# Mutating a nanobody against a bacterial DUF503 protein

A methionine projected from a strand of the target, a bacterial DUF503 domain-containing protein, at a site bordered by an acidic helix. No binding was measured here, and every structure and outcome was computed.

Target sequence: MHIAILTVSISLPGCRSLKEKRQRMGGIHERFGRNPAVAVCESGERDRLDASEWTFVVVAQESQKVESLCNEIEERLLRSVDGRVGEMTREWL

Starting nanobody: QVQLQESGGGLVQPGGSLRLSCAASGSIFSTYLMGWYRQPPGKQREWVATILPGGYTNYADSVKGRFAISRDNAKNTVYLQMNDLKPEDTAVYYCNAYRYGRNSWGQGTQVTVSS

Modelled complex:
Amino acid sequence: MHIAILTVSISLPGCRSLKEKRQRMGGIHERFGRNPAVAVCESGERDRLDASEWTFVVVAQESQKVESLCNEIEERLLRSVDGRVGEMTREWL
Amino acid sequence: QVQLQESGGGLVQPGGSLRLSCAASGSIFSTYLMGWYRQPPGKQREWVATILPGGYTNYADSVKGRFAISRDNAKNTVYLQMNDLKPEDTAVYYCNAYRYGRNSWGQGTQVTVSS
């Protein structure tokens, strides 16, 4: 069994309210949280309008599967997130 | 695998400017997140700036409005323009290339801001 933690920082330039932030960021949990191999939450910057931090915990029996899932998450975020990605980090447990 | 080499560090007075360069071997470009990190004396390495494959930039709060990351695709080079430098900016600055959980790092270039 292998586990990786992916942490992504996102800036939201021009975000003017918590309602707007939730609309722009709210789909992340739904898009990625449906996969039983992935747990996802907003892990930081919750009180800021113009920043958000998201953490993904990915588990599978094979390390190659964990790697593939993390790569897919990164690609989908870069293509579709309504914000600017700052830092991506990946840690293996 | 990408090899990175930083240059442009040095000693500068408070309020001064420096431009760091990071030369990459091979293509760094359409799929890599390029960035700058720094390690202040006695502290952990911290993120400074990122330039995304699409050209968008993002900055740590401590450097917003003073630093600018950019790239020159013809030269395979990433830059960090540092303006209005402060003693707190003293650190070893590292260029970083990130793709699919893998980081490539340069050897670092020392920036010292001192009167």
């Amino acid at each position: 069994m292998h586990i990786a933690i992916l942490t992504v920082s996102i800036s939201l330039p021009g975000c003017r309210s918590l309602k707007e932030k939730r609309q722009r960021m709210g789909g992340i949990h739904e898009r990625f949280g449906r996969n039983p191999a992935v747990a996802v939450c907003e892990s930081g910057e919750r009180d800021r309008l113009d920043a958000s931090e998201w953490t993904f915990v990915v588990v599978a029996q094979e390390s190659q599967k964990v790697e593939s899932l993390c790569n897919e998450i990164e690609e989908r975020l870069l293509r579709s997130v309504d914000g600017r990605v700052g830092e991506m980090t990946r840690e293996w447990l | 695998q990408v090899q990175l080499q930083e240059s442009g560090g040095g000693l500068v007075q408070p309020g001064g400017s420096l431009r760091l360069s990071c030369a990459a071997s091979g293509s760094i470009f359409s799929t890599y997140l390029m960035g700058w990190y720094r390690q202040p004396p006695g502290k952990q390495r911290e993120w400074v700036a990122t330039i995304l494959p699409g050209g968008y930039t993002n900055y740590a709060d401590s450097v917003k409005g003073r630093f600018a990351i950019s790239r020159d695709n013809a030269k395979n080079t990433v830059y960090l323009q540092m303006n209005d430098l402060k003693p707190e900016d003293t650190a070893v600055y590292y260029c970083n290339a990130y793709r699919y959980g893998r980081n490539s790092w340069g050897q670092g270039t020392q920036v010292t801001v001192s009167s």

Numbering runs sequentially along each chain, without an antibody scheme. Mutations were always in the nanobody, and the contact partners named are the target's. Each step was compared with the parent, the best design up to that point.

## 1. Leu33 to Val

Leu33, in CDR1, rested against the target's methionine, Met88. Once Val was in the sequence, predicted affinity was far lower, and the parent stayed. No reliable binding mode emerged. The shorter valine may have left a gap beside Met88.

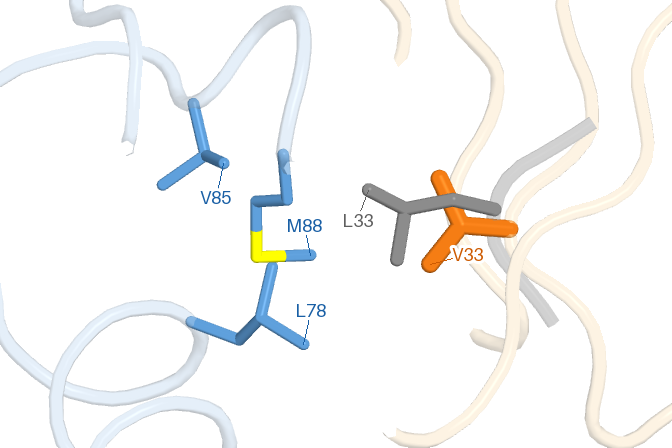
Leu33 to Val near Leu78, Val85 and Met88, with the old side chain gray, the new one orange and target residues blue. In every panel, a dashed line is a polar contact in that particular model; some don't hold up in repeat predictions, and the text doesn't count them.

## 2. Gly101 to Gln

Gly101, in CDR3, only grazed Glu74 and Arg90. Following the mutation, the modelled complex was much less stable, and Gln was discarded. The nanobody's placement became uncertain, perhaps because the loop needed glycine's flexibility or small size.

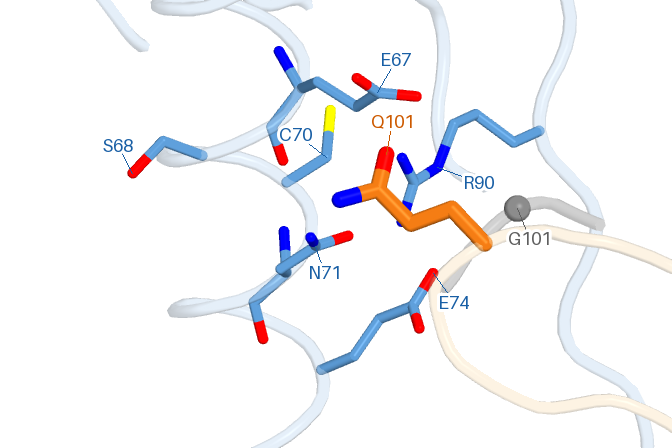
Gly101 to Gln, overlaid on the parent's pose, near target Glu67, Asn71, Glu74 and Arg90.

## 3. Leu52 to Gly and Arg102 to Glu

Leu52, in CDR2, lay against Leu78 and Val85, while Arg102, in CDR3, formed a salt bridge with Glu67. When both mutations were applied, predicted binding weakened greatly, and neither was kept. No dependable pose was found. Glu102 might have repelled Glu67, but the two effects could not be separated.

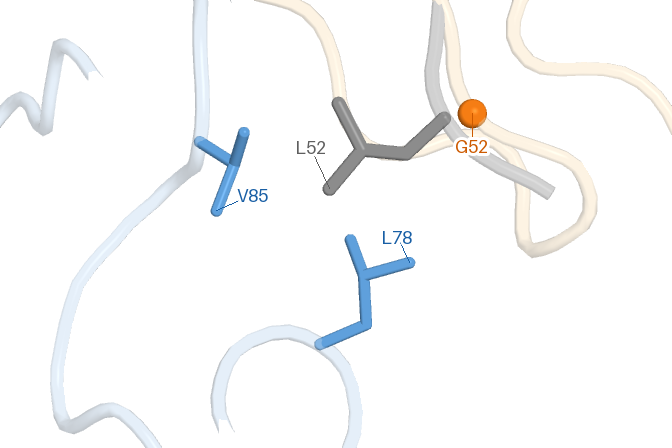
Leu52 to Gly, overlaid on the parent's pose, beside target Leu78 and Val85.

## 4. Tyr98 to Asn and Tyr100 to Trp

Both CDR3 tyrosines met the target's helix. Tyr98 touched Glu74 and Met88, hydrogen bonding to the glutamate, and Tyr100 touched Asn71 and Glu75, hydrogen bonding to the latter. With both replaced, computed affinity was far lower, so the parent remained. The pose was unresolved, and either substitution could have disturbed the fit.

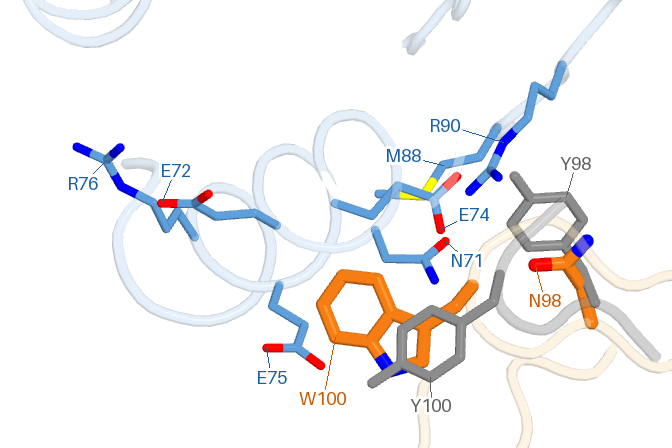
Tyr98 to Asn and Tyr100 to Trp, overlaid on the parent's pose, near target Asn71, Glu74, Glu75 and Met88.

## 5. Tyr56 to His and Tyr100 to Lys

Tyr56, in CDR2, had no steady partner, whereas Tyr100 met Asn71 and Glu75. Following these mutations, the modelled complex was about equally stable, and the parent was retained. His56 also lacked a steady partner, and Lys100 kept only the Asn71 contact. An aromatic ring at 100 therefore seemed dispensable.

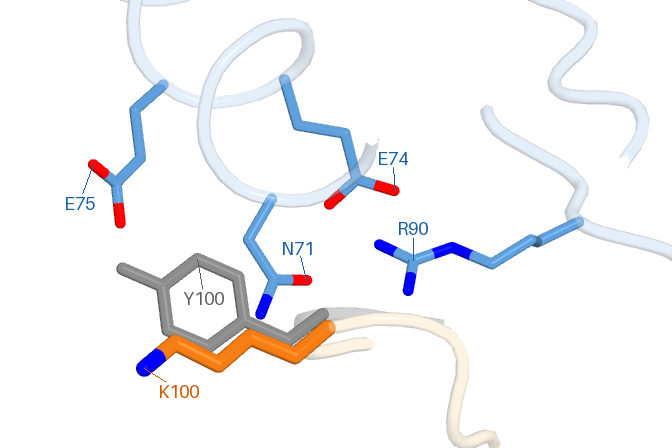
Tyr100 to Lys near target Asn71, Glu74, Glu75 and Arg90.

## 6. Leu33 to Phe

The parent's Leu33 touched Met88. When Phe was introduced, predicted binding weakened sharply, and the mutation was dropped. No trustworthy pose resulted. Since a smaller and a larger hydrophobic residue both fared poorly, shape probably mattered here.

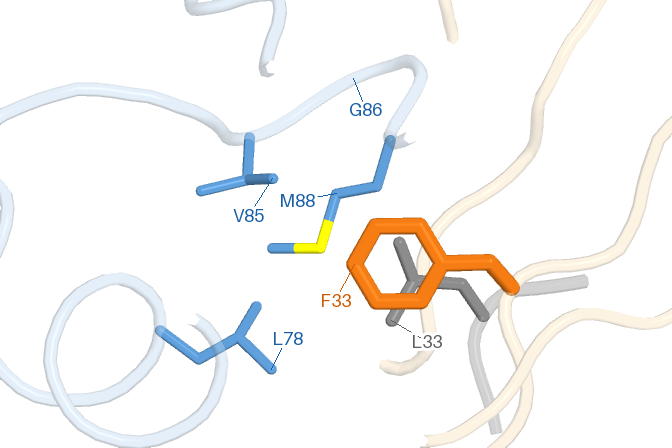
Leu33 to Phe near target Leu78, Val85, Gly86 and Met88.

## 7. Leu52 to Tyr and Tyr100 to Ser

Leu52 contacted Leu78 and Val85, and Tyr100 contacted Asn71 and Glu75. Once both mutations were in, expected affinity was much lower, and neither was carried forward. The complex had no well-defined arrangement. Crowding at 52 or lost reach at 100 could have been responsible.

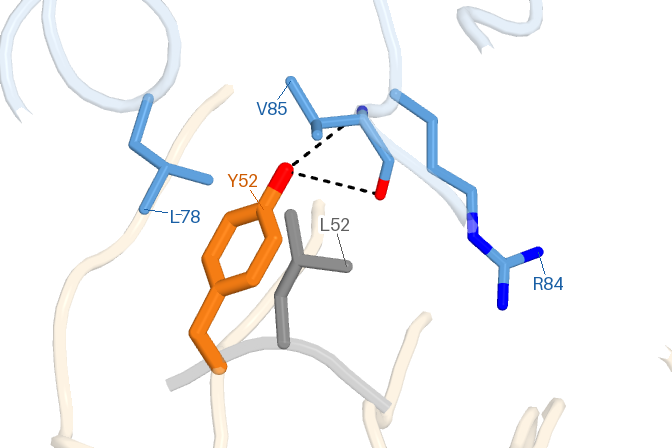
Leu52 to Tyr near target Leu78, Arg84 and Val85.

## 8. Thr57 to Met and Tyr98 to Trp

Thr57, in CDR2, brushed Arg84, and Tyr98 spanned Glu74 and Met88. Following the two mutations, the modelled complex was far less stable, leaving the parent in place. Its geometry was uncertain. Tryptophan is bulkier than tyrosine and lacks its hydroxyl, though Met57 may also have contributed.

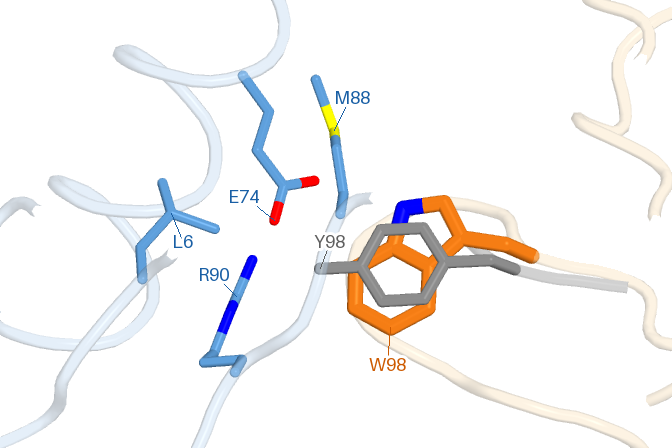
Tyr98 to Trp, overlaid on the parent's pose, near target Leu6, Glu74, Met88 and Arg90.

## 9. Leu52 to Gln

Leu52 sat against the hydrophobic pair Leu78 and Val85. When Gln alone was applied, predicted binding weakened greatly, and it was set aside. With no reliable pose to inspect, contacts could not explain why.

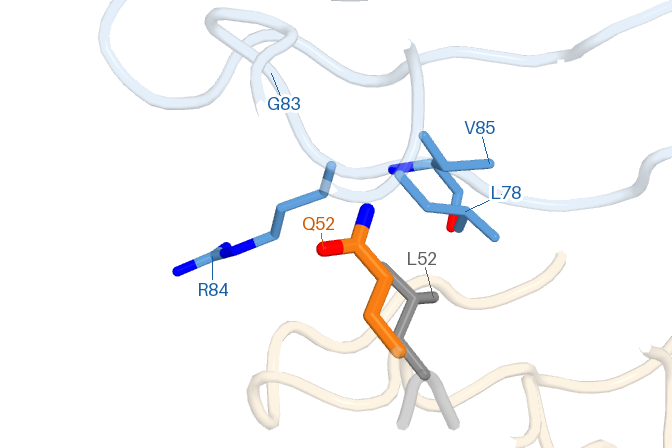
Leu52 to Gln near target Leu78, Gly83, Arg84 and Val85.

## 10. Gly101 to Arg and Arg102 to Glu

Gly101 lay lightly against Glu74 and Arg90, and Arg102 paired with Glu67. With both mutations present, computed affinity was far lower, and the parent stood. No convincing pose appeared. Added bulk at 101 and charge reversal at 102 were both plausible causes.

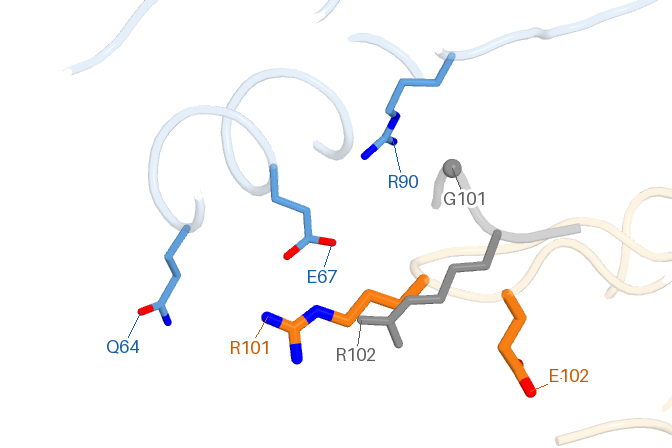
Gly101 to Arg and Arg102 to Glu, overlaid on the parent's pose, near target Gln64, Glu67 and Arg90.

## 11. Tyr100 to Gly

Tyr100 reached Asn71 and Glu75 on the helix. Following its replacement, the modelled complex was much less stable, and Gly was rejected. The nanobody could not be placed reliably. Since lysine had been tolerated, the position probably needed a side chain long enough to reach the helix.

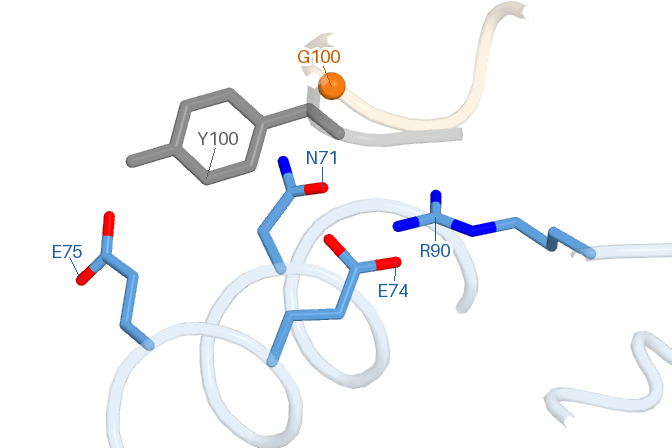
Tyr100 to Gly near target Asn71, Glu74, Glu75 and Arg90.

## 12. Tyr56 to Asp and Tyr100 to Arg

Tyr56 had no lasting contact, while Tyr100 touched Asn71 and hydrogen bonded to Glu75. When both mutations were applied, predicted binding strengthened, and this design became the parent. Arg100 kept the Asn71 contact and formed a salt bridge with Glu75, which lysine had not done. Asp56 found no steady partner, and the nanobody's Leu33 lost contact with Met88. The salt bridge was a likely contributor, although this step could not apportion credit.

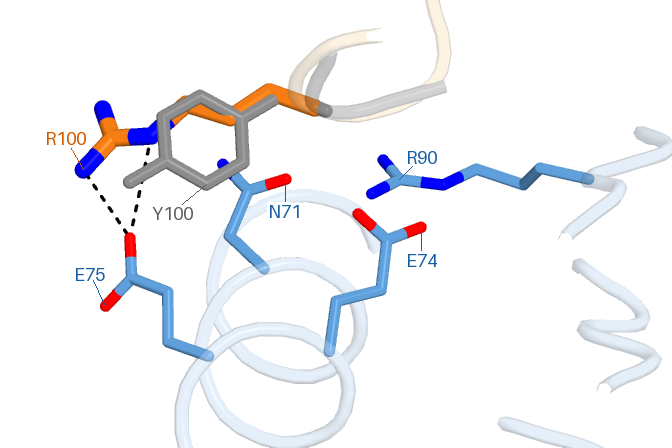
Tyr100 to Arg near target Asn71, Glu74, Glu75 and Arg90.

## 13. Arg100 to Leu

Arg100 lay along Asn71 and paired with Glu75. Once Leu was in the sequence, predicted affinity was lower, so arginine stayed. Leucine still touched Asn71 but could not form the salt bridge, suggesting that the charge pair was useful.

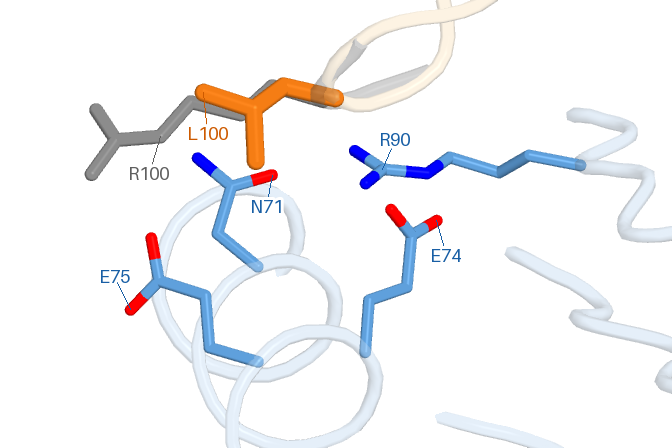
Arg100 to Leu near target Asn71, Glu74, Glu75 and Arg90.

## 14. Thr50 to Gly and Tyr98 to Lys

Thr50, in CDR2, sat against Gly86 and hydrogen bonded to its backbone, while Tyr98 met Glu74 and Met88. Following both mutations, the modelled complex was far less stable, and the parent was kept. The nanobody took a different pose, with Gly50 skimming the target's Arg48 and Asp50. Lys98 formed a salt bridge with Glu45 but lay near the like-charged Arg48. Removing two anchors together probably allowed the shift.

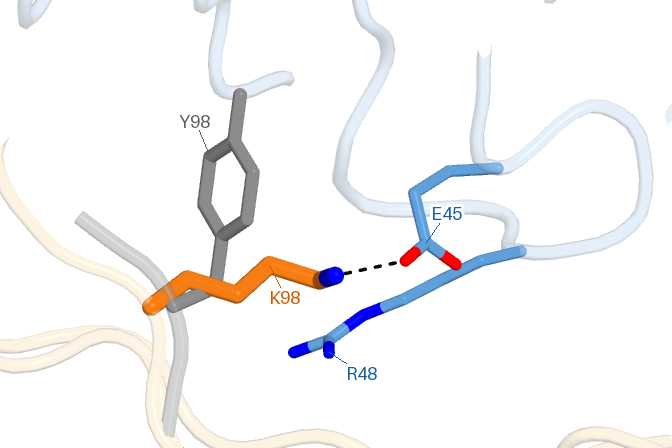
Tyr98 to Lys, with the parent overlaid on the new pose, near target Glu45 and Arg48.

## 15. Leu52 to Asp

Leu52 still rested on Leu78 and Val85. When Asp was applied, predicted binding strengthened greatly, and the variant became the parent. Asp52 itself only grazed Leu78, but the nanobody's Leu33 now met Val85 and Met88, and its Asp56 lay against Arg84.

The benefit may have been indirect, letting nearby residues settle against the strand. The contacts did not explain why aspartate in particular helped, and Gly, Tyr and Gln had been tried in a different parent.

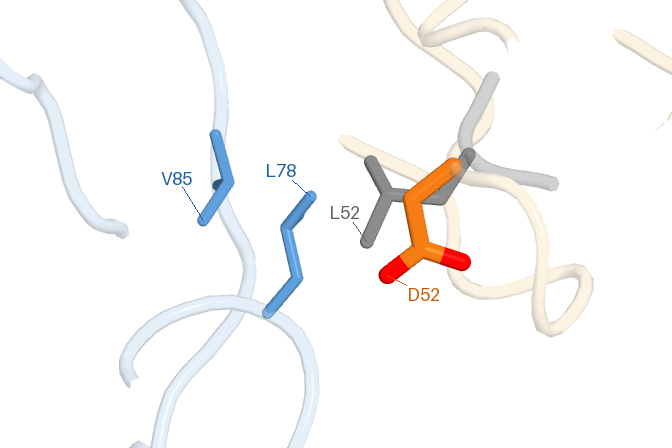
Leu52 to Asp beside target Leu78 and Val85.

## 16. Tyr98 to His

Tyr98 hydrogen bonded to Glu74 and touched both it and Met88. Once His was in the sequence, computed affinity was far lower, and tyrosine was retained. His98 kept those interactions, but the nanobody's Leu33 lost Val85. The smaller ring may have supported the interface less well, though the contacts hardly accounted for so large a drop.

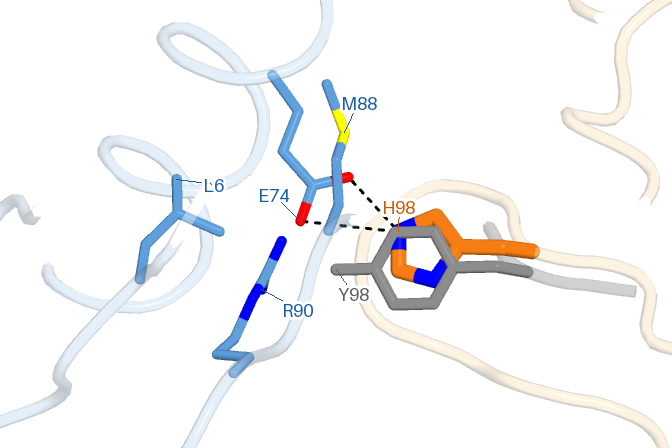
Tyr98 to His near target Leu6, Glu74, Met88 and Arg90.

## What the target wants from a binder

The best design came from step 15 and carried Leu52 to Asp, Tyr56 to Asp and Tyr100 to Arg. It was predicted to bind far better than the start, with a confidently modelled interface.

Final nanobody: QVQLQESGGGLVQPGGSLRLSCAASGSIFSTYLMGWYRQPPGKQREWVATIDPGGDTNYADSVKGRFAISRDNAKNTVYLQMNDLKPEDTAVYYCNAYRRGRNSWGQGTQVTVSS

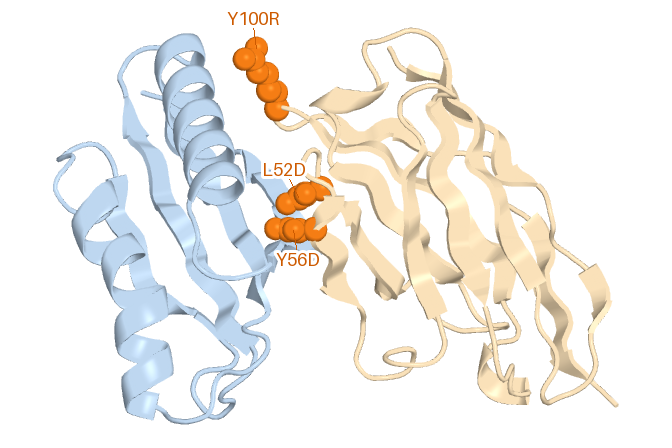
The final complex, with the target pale blue, the nanobody pale orange and side chains that differ from the start as orange spheres.

Along the target's strand, the predictions favored a medium-sized hydrophobic Leu33 against Val85 and Met88, with a short, acidic Asp52 nearby. Asp56 and the backbone of Thr57 met Arg84. Thr50 and Asn58 hydrogen bonded to the backbone of Gly86 and Arg84 respectively, and Asn58 also bonded to Ser11. In the framework, Tyr37 and Trp47 covered Glu87, and Asp61 paired with Arg48 despite the like charge of Lys64 nearby. Asn58 and these framework residues were never varied.

At the helix, the predictions favored Tyr98, whose ring and hydroxyl suited Met88 and Glu74, and a long, positive Arg100 reaching Asn71 and Glu75. They disfavored resizing Leu33, replacing Tyr98 or Gly101, and putting glycine or leucine at 100. Glutamate at 102 also looked best avoided, although it was only tested alongside other mutations.